# Editing a nanobody against DNA-binding protein HU

A phenylalanine on a strand is the only aromatic residue in this largely helical site on DNA-binding protein HU.

Target: MDLQTISKKQLVAEVAQTVEMTQKDAGAVIDEFIRLIGKYLSENKEVSIPKFGLFHNSLRGARTMKNLKTGQMYTASPVYVPILRFYDGIKEEINQSLKPEQPQ

Starting nanobody: QVQLVESGGGLVQAGGSLRLSCAASGSIVRTNATGWYRQAPGKQRELVATIIFLGNTIYADSVKGRFTISRDNAKNTVYLQMNSLKPEDTAVYYCRHLQTEGETILQYWGQGTQVTVSS

The predicted pose of the binder on its target:
């Protein structure tokens, strides 16, 4: 029942300890990483991190929708949706660690 | 609870090689960082190499190109292959494993193994 959510603060602390830097410096590196992902997605570019995943946009096209209150049809605007697609390497590592229970 | 046992240290001539092993008792979570530190007489303990979740590696500048860290998950063992050894590499080498419980980061250390590089 207790799903643990790991905060950015916790990630920063663990990075700092792993690579022997201050939490302030680790935080700055993590913040810059996040900024650069946002920057390249805003330029409609992809960011690929080997063995981990691909950050990219998916264009959700215009769709005909119905206003539930008025009953009138309208066209919903296209939007870009940012996606992280995990590569097989990370999926393999996760399942070796968690080893889901077999179905009965 | 994790217990770490280092092995593979010894006396070696400059230019030689050694392979250190760090065997963990119990179940090591593969996603946690495990690595090697060393402490020379009169100096502070320093990071040598660490290996993390996707097999990514981090090395101290002084050992890049000469040392290689690797992991055998089936044996719960992390290795440090040390090539082209120099007298400056003489130190006690320690294995360290980080384990996160809630917001607490726990460090587990082995007892250390001596590496002596003679000129």
């Amino acid at each position: 029942m207790d799903l643990q959510t790991i905060s950015k603060k916790q990630l920063v602390a663990e990075v700092a300890q792993t690579v022997e830097m201050t939490q302030k410096d680790a935080g700055a590196v993590i913040d810059e990483f996040i900024r650069l992902i946002g920057k390249y997605l805003s330029e409609n570019k992809e960011v690929s991190i080997p063995k981990f995943g691909l950050f990219h946009n998916s264009l959700r096209g215009a769709r005909t929708m119905k206003n539930l209150k008025t009953g009138q049809m309208y066209t919903a605007s296209p939007v870009y949706v940012p996606i992280l697609r995990f590569y097989d390497g990370i999926k393999e590592e996760i399942n070796q660690s968690l080893k889901p229970e077999q179905p009965q | 609870q994790v217990q770490l046992v280092e092995s593979g240290g010894g006396l070696v001539q400059a230019g030689g090689s050694l392979r250190l092993s760090c065997a963990a008792s119990g179940s090591i979570v593969r996603t946690n960082a495990t690595g090697w530190y060393r402490q020379a007489p009169g100096k502070q303990r320093e990071l040598v190499a660490t290996i993390i979740f996707l097999g990514n590696t981090i090395y101290a500048d002084s050992v890049k190109g000469r040392f290689t860290i690797s992991r055998d998950n089936a044996k719960n063992t992390v290795y440090l292959q040390m090539n082209s050894l120099k007298p400056e590499d003489t130190a006690v080498y320690y294995c360290r494993h980080l384990q996160t419980e809630g917001e607490t980061i726990l460090q587990y250390w082995g007892q250390g193994t001596q590496v002596t590089v003679s000129s």

Every structure and binding effect here, however believable, is computed rather than measured. Numbering runs sequentially along each chain, without an antibody scheme. Each candidate edits the incumbent, the best design so far, and is compared with it.

## Candidate 1

The starting nanobody has no reliable pose, so L54 in CDR2 and R96 in CDR3 have no known partners. How does binding shift, if at all, with L54->Y + R96->S?

Prediction: It shifts downward. The pose stays uncertain, so contacts offer no explanation.

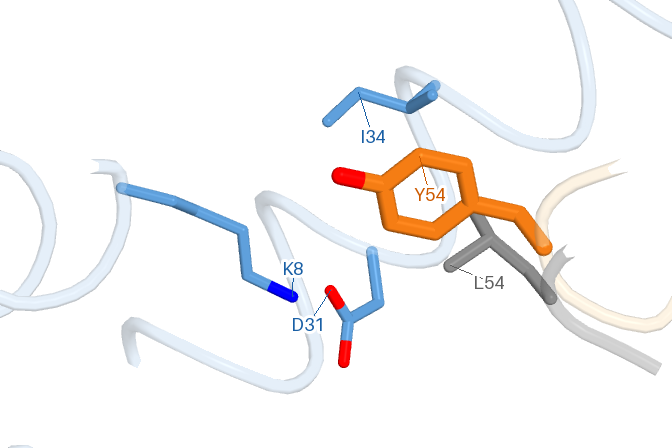
L54->Y near target K8, D31 and I34, with the old binder laid onto the new pose (old side chain gray, new orange, target blue). Dashes in these pictures mark polar contacts in a single prediction; some don't hold up in repeat predictions, and the text doesn't count them.

## Candidate 2

The partners of CDR3's L98 are also unknown. Is L98->D an upgrade or a downgrade?

Prediction: A downgrade. Trading a hydrophobic side chain for an acid leaves the pose unresolved, and the starting design stays.

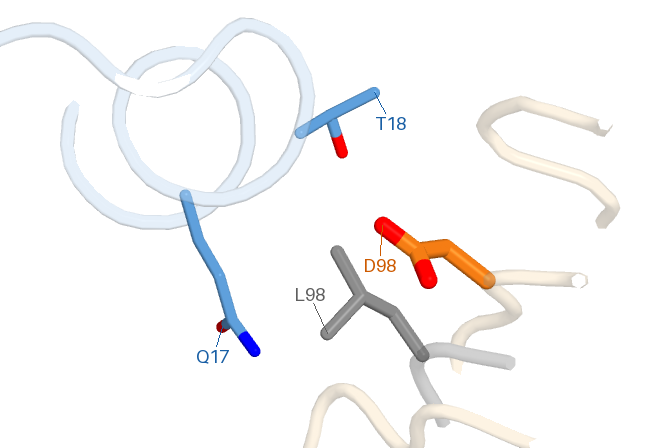
L98->D near target Q17 and T18.

## Candidate 3

Say we make G55->D + I58->F, at CDR2 positions with no established contacts. Gain, loss, or no real change?

Prediction: Gain, and both edits carry forward. A credible pose appears, with D55 brushing target K51 and F58 grazing target V19. Charge pairing and hydrophobic contact may help, but both touches are light.

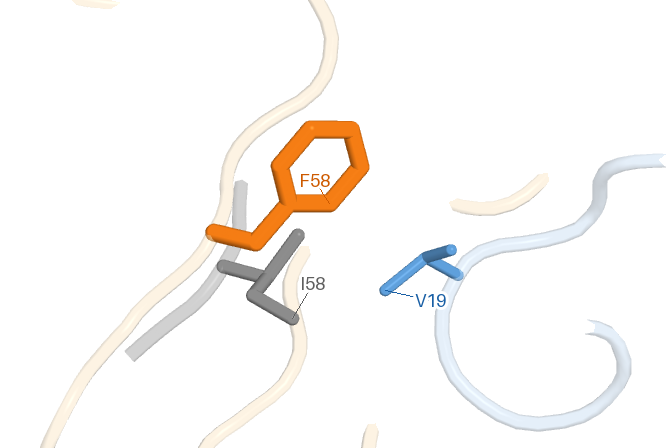
I58->F near target V19.

## Candidate 4

In CDR3, T100 hydrogen-bonds to target E14, and I105 rests on target A13, E14 and Q17. Does T100->R + I105->Q shift binding?

Prediction: Not appreciably, so the incumbent stays. R100 forms a salt bridge with target E14 and reaches I6, while Q105 keeps only E14. These effects may cancel.

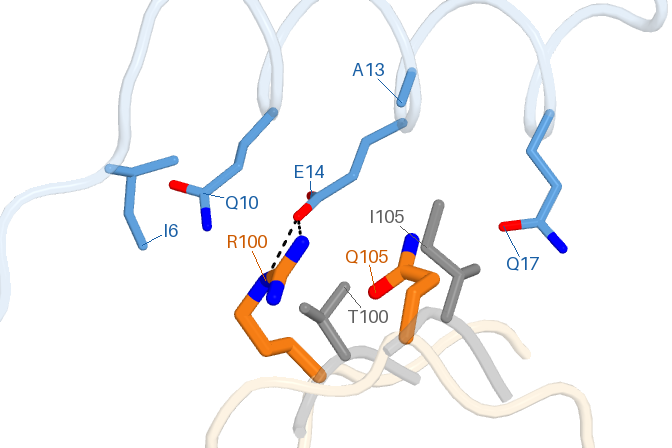
I105->Q + T100->R near target I6, E14 and Q17.

## Candidate 5

CDR1's R30 forms a salt bridge with target E93 and leans on Q96; the binder's L98 lies against target Q17 and T18. Is R30->V + L98->W an upgrade or a downgrade?

Prediction: A downgrade, and the pose becomes uncertain. Valine cannot form the bridge and tryptophan may be too bulky; either could be responsible.

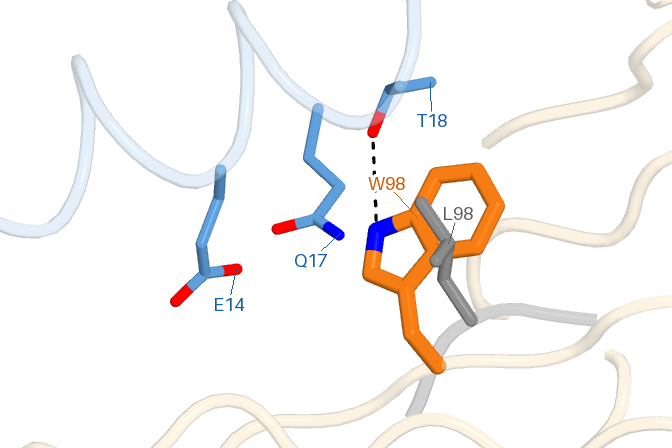
L98->W near target E14, Q17 and T18.

## Candidate 6

CDR2's N56 grazes target K51 and CDR3's E103 grazes target Q10, while T100 and I105 sit as before. Suppose we make N56->F + T100->R + E103->S + I105->Q. Gain, loss, or neither?

Prediction: Gain, and all four carry forward. F56 lies against target K51, and S103 has no stable partner. R100 bridges to target E14; Q105 touches E14 and hydrogen-bonds to Q17. Since those last two edits were neutral together, N56->F or E103->S probably matters, perhaps in combination with them.

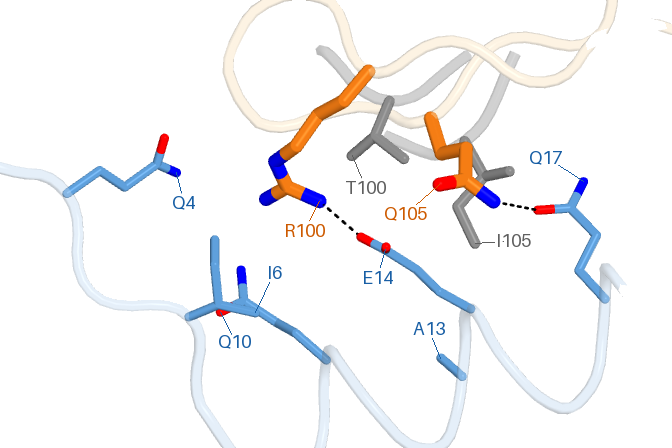
I105->Q + T100->R near target Q10, E14 and Q17.

## Candidate 7

CDR3's Q107 rests against target Q17. Which way, if any, does Q107->A move binding?

Prediction: Upward, and the edit is kept. Alanine only skims target Q17. Contacts do not explain the gain, though a smaller residue might ease crowding.

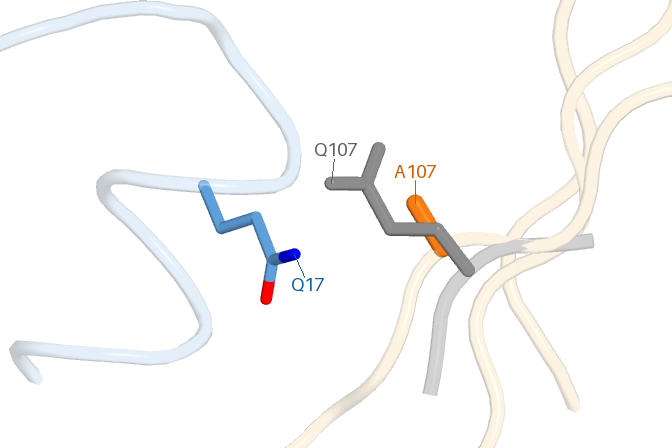
Q107->A near target Q17.

## Candidate 8

L98 still lies against target Q17 and T18. Is L98->S an upgrade or a downgrade?

Prediction: A large downgrade. Serine makes no lasting contact, and the binder's R96 loses its salt bridge to target E20 and its hydrogen bonds to the Q17 and T18 backbone. Leucine's shape and hydrophobicity probably seat this part of CDR3.

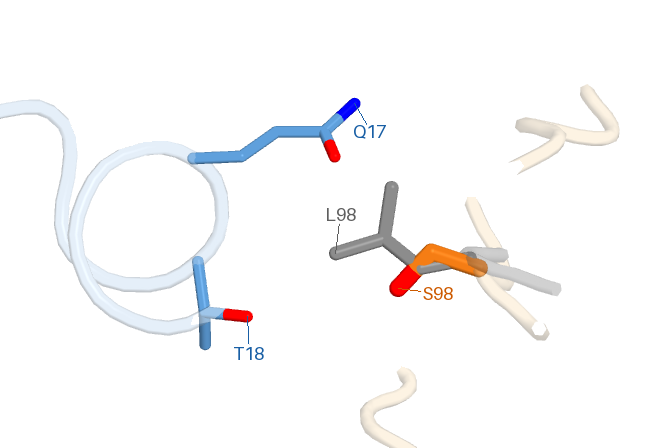
L98->S near target Q17 and T18.

## Candidate 9

The binder's R30 and R100 bridge to target E93 and E14; its I52 (CDR2) and T104 (CDR3) brush target T18 and Q10, respectively. Say we make R30->W + I52->L + R100->Q + T104->K. Gain, loss, or no real change?

Prediction: Loss. W30 and Q100 touch the target only faintly, L52 still brushes T18, and K104 has no steady partner. Losing both salt bridges is a plausible cause, though no edit is isolated.

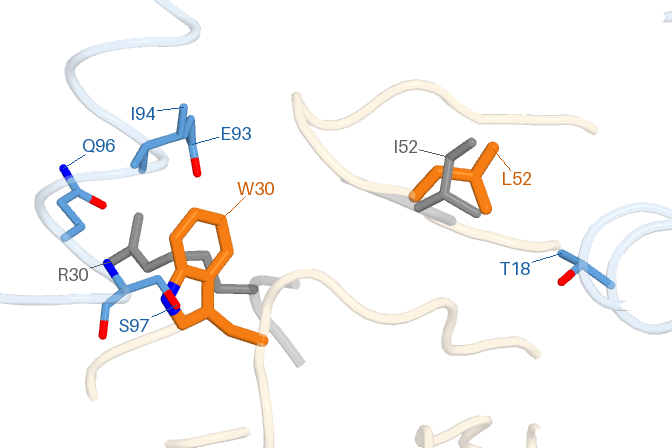
R30->W + I52->L near target T18, E93 and Q96.

## Candidate 10

The binder's F56 now skims target I49 and P50, and its Q99 (CDR3) has no steady partner. R100 bridges to target E14, and Q105 hydrogen-bonds to target Q17. How does binding shift with F56->N + Q99->E + R100->T + Q105->I?

Prediction: Sharply downward. N56 grazes target K51, E99 finds no partner, T100 hydrogen-bonds to target E14, and I105 loses the bonds to Q17. The binder's R30, L54 and R96 also shed contacts, suggesting the whole interface is disturbed.

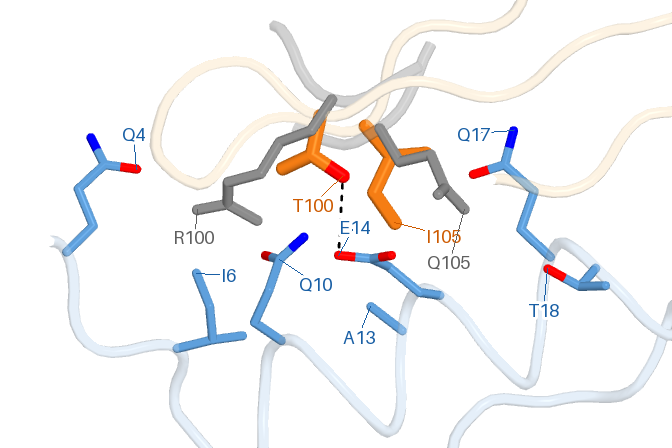
Q105->I + R100->T near target E14, Q17 and T18.

## Candidate 11

In CDR2, F53 sits against target I90 and E93, and D55 brushes target K51. Is F53->L + D55->E an upgrade or a downgrade?

Prediction: A downgrade. Both keep their partners, and the binder even adds contacts with target V19 and G89, so the cause is unclear.

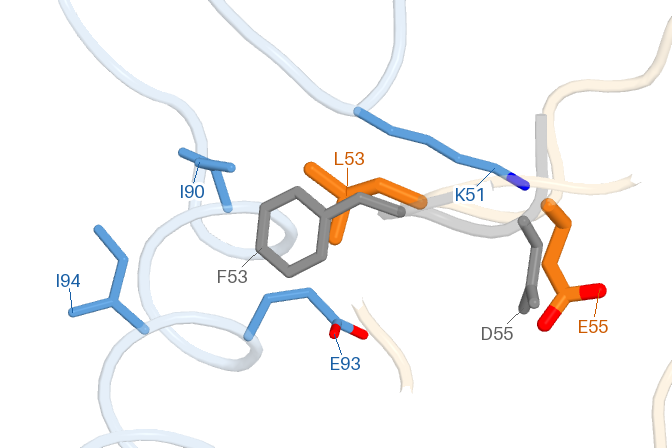
F53->L + D55->E near target K51, I90 and E93.

## Candidate 12

CDR1's I28 has no regular contact with the target. Say we make I28->T. Gain, loss, or neither?

Prediction: Gain, and it carries forward. Threonine has no regular contact either, so the interface offers no explanation.

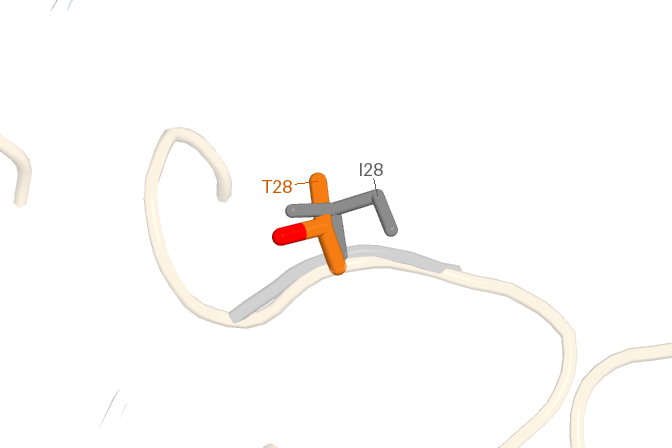
I28->T, with no target residue close enough to draw.

## Candidate 13

R100 holds its salt bridge with target E14. Does R100->T alone shift binding?

Prediction: Not appreciably, and arginine stays. Threonine hydrogen-bonds to target E14 and nestles against it, apparently an adequate substitute. This edit alone is therefore unlikely to explain candidate 10.

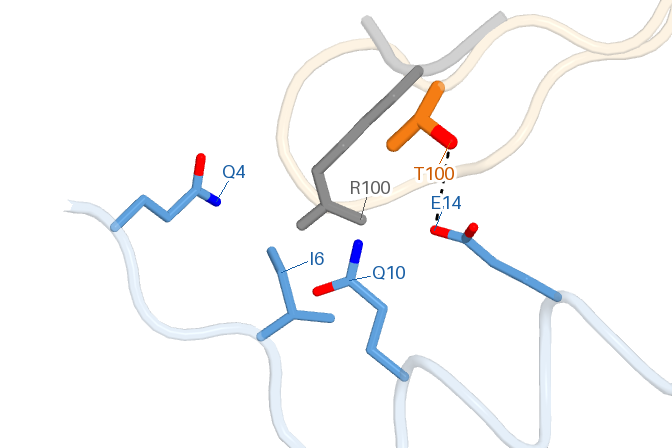
R100->T near target I6, Q10 and E14.

## Candidate 14

CDR1's T31 lightly touches target S97. Is T31->L an upgrade or a downgrade?

Prediction: Neither; a sideways move, and it is not kept. Leucine makes fuller contact with target S97, but covering a small polar residue seems to add little.

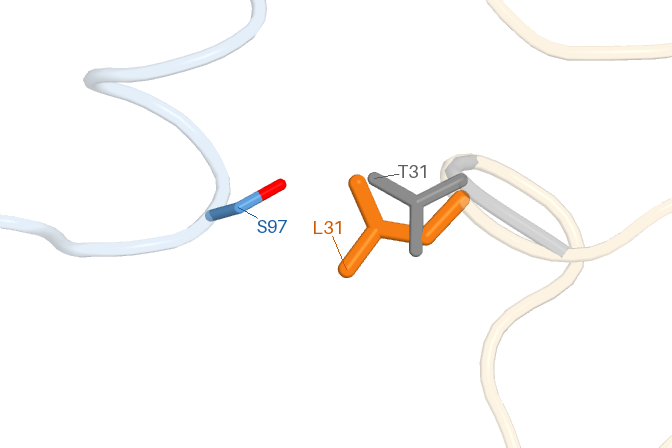
T31->L near target S97.

## Candidate 15

The binder's T31 and I52 graze target S97 and T18, respectively, and its T104 now lacks a steady partner. Suppose we make T31->I + I52->L + T104->K. Gain, loss, or no real change?

Prediction: Gain, and all three carry forward. Their contacts are essentially unchanged and do not explain it. I52->L and T104->K also appeared in candidate 9, which points to the arginine replacements as the likelier trouble there.

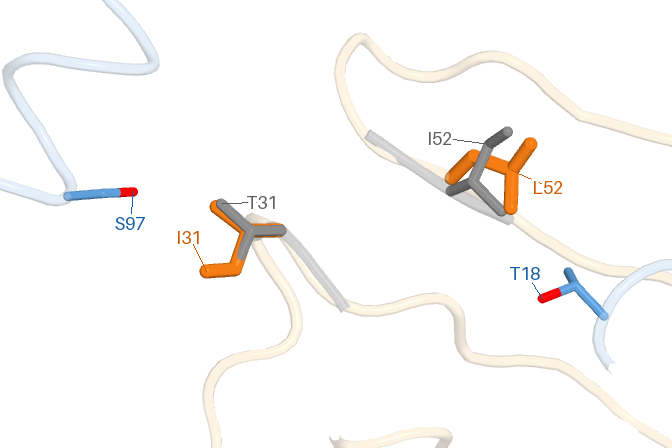
T31->I + I52->L near target T18 and S97.

## Candidate 16

The binder's L54 nestles among target K51, F52, I90 and E93, its backbone hydrogen-bonded to K51. F53 meets target I90 and E93, F58 covers target T18 and V19, and L98 touches T18. How does binding shift with F53->W + L54->D + F58->Q + L98->D?

Prediction: Steeply downward, with no dependable pose left. Three hydrophobic side chains turn polar or charged, which probably undermines the packing, though the blame cannot be divided.

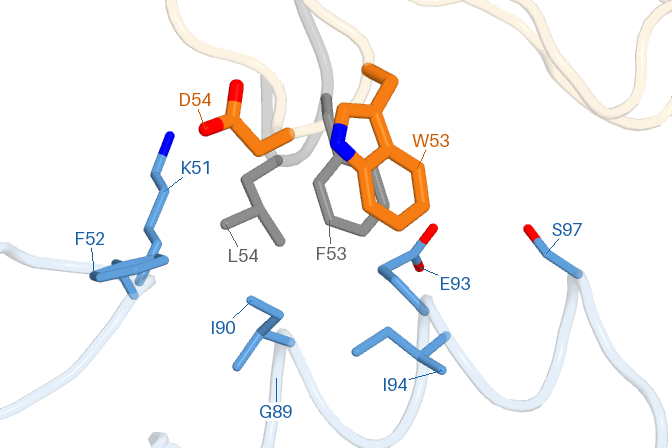
F53->W + L54->D near target K51, F52, I90 and E93, with the variant laid onto the earlier design's pose.

## Candidate 17

L54 keeps those same partners. Is L54->F alone an upgrade or a downgrade?

Prediction: A large downgrade. F54 retains target I90 and E93 but loses K51 and F52, and the binder's F53 slips off target I90. New bonds from the binder's D55 and R71 do not compensate. The ring probably fits poorly where leucine sat.

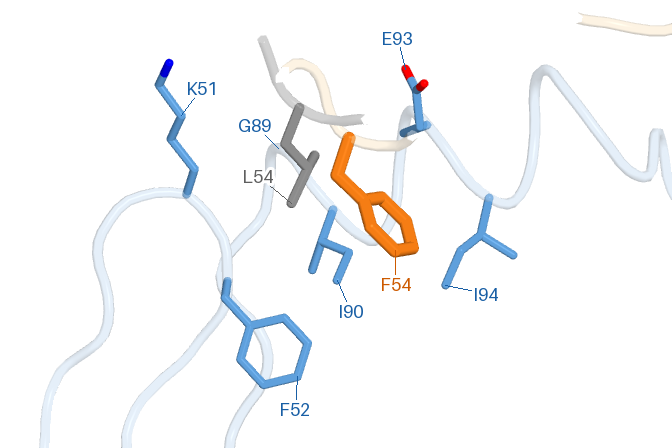
L54->F near target K51, F52, I90 and E93.

## What does this target want from a binder?

The best design is candidate 15, predicted to bind far better than the start, with a confidently modelled interface.

Final nanobody: QVQLVESGGGLVQAGGSLRLSCAASGSTVRINATGWYRQAPGKQRELVATILFLDFTFYADSVKGRFTISRDNAKNTVYLQMNSLKPEDTAVYYCRHLQREGSKQLAYWGQGTQVTVSS

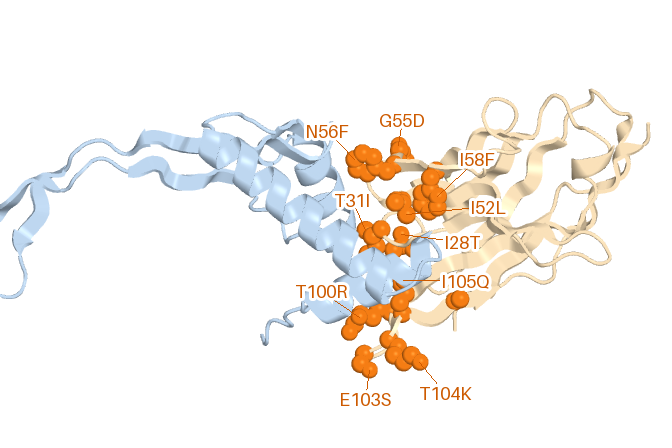
The final complex, with the target pale blue, the binder pale orange and side chains that differ from the start as orange spheres.

The predictions favor leucine at binder positions 54, against target K51, F52, I90 and E93, and 98, against target T18. Phenylalanines add packing, with F53 on target I90 and F58 on target T18 and V19.

Around these, the models favor polar partners for the target's acids: R30 for E93, R96 and framework Y37 for E20, and arginine or threonine at 100 for E14. The binder's Q105 hydrogen-bonds to target E14, Q17 and T18, with a small alanine preferred at 107.

The clearest things to avoid, by prediction, are phenylalanine at 54 and serine or aspartate at 98. Replacing R30 also looks risky, though it was never tried alone.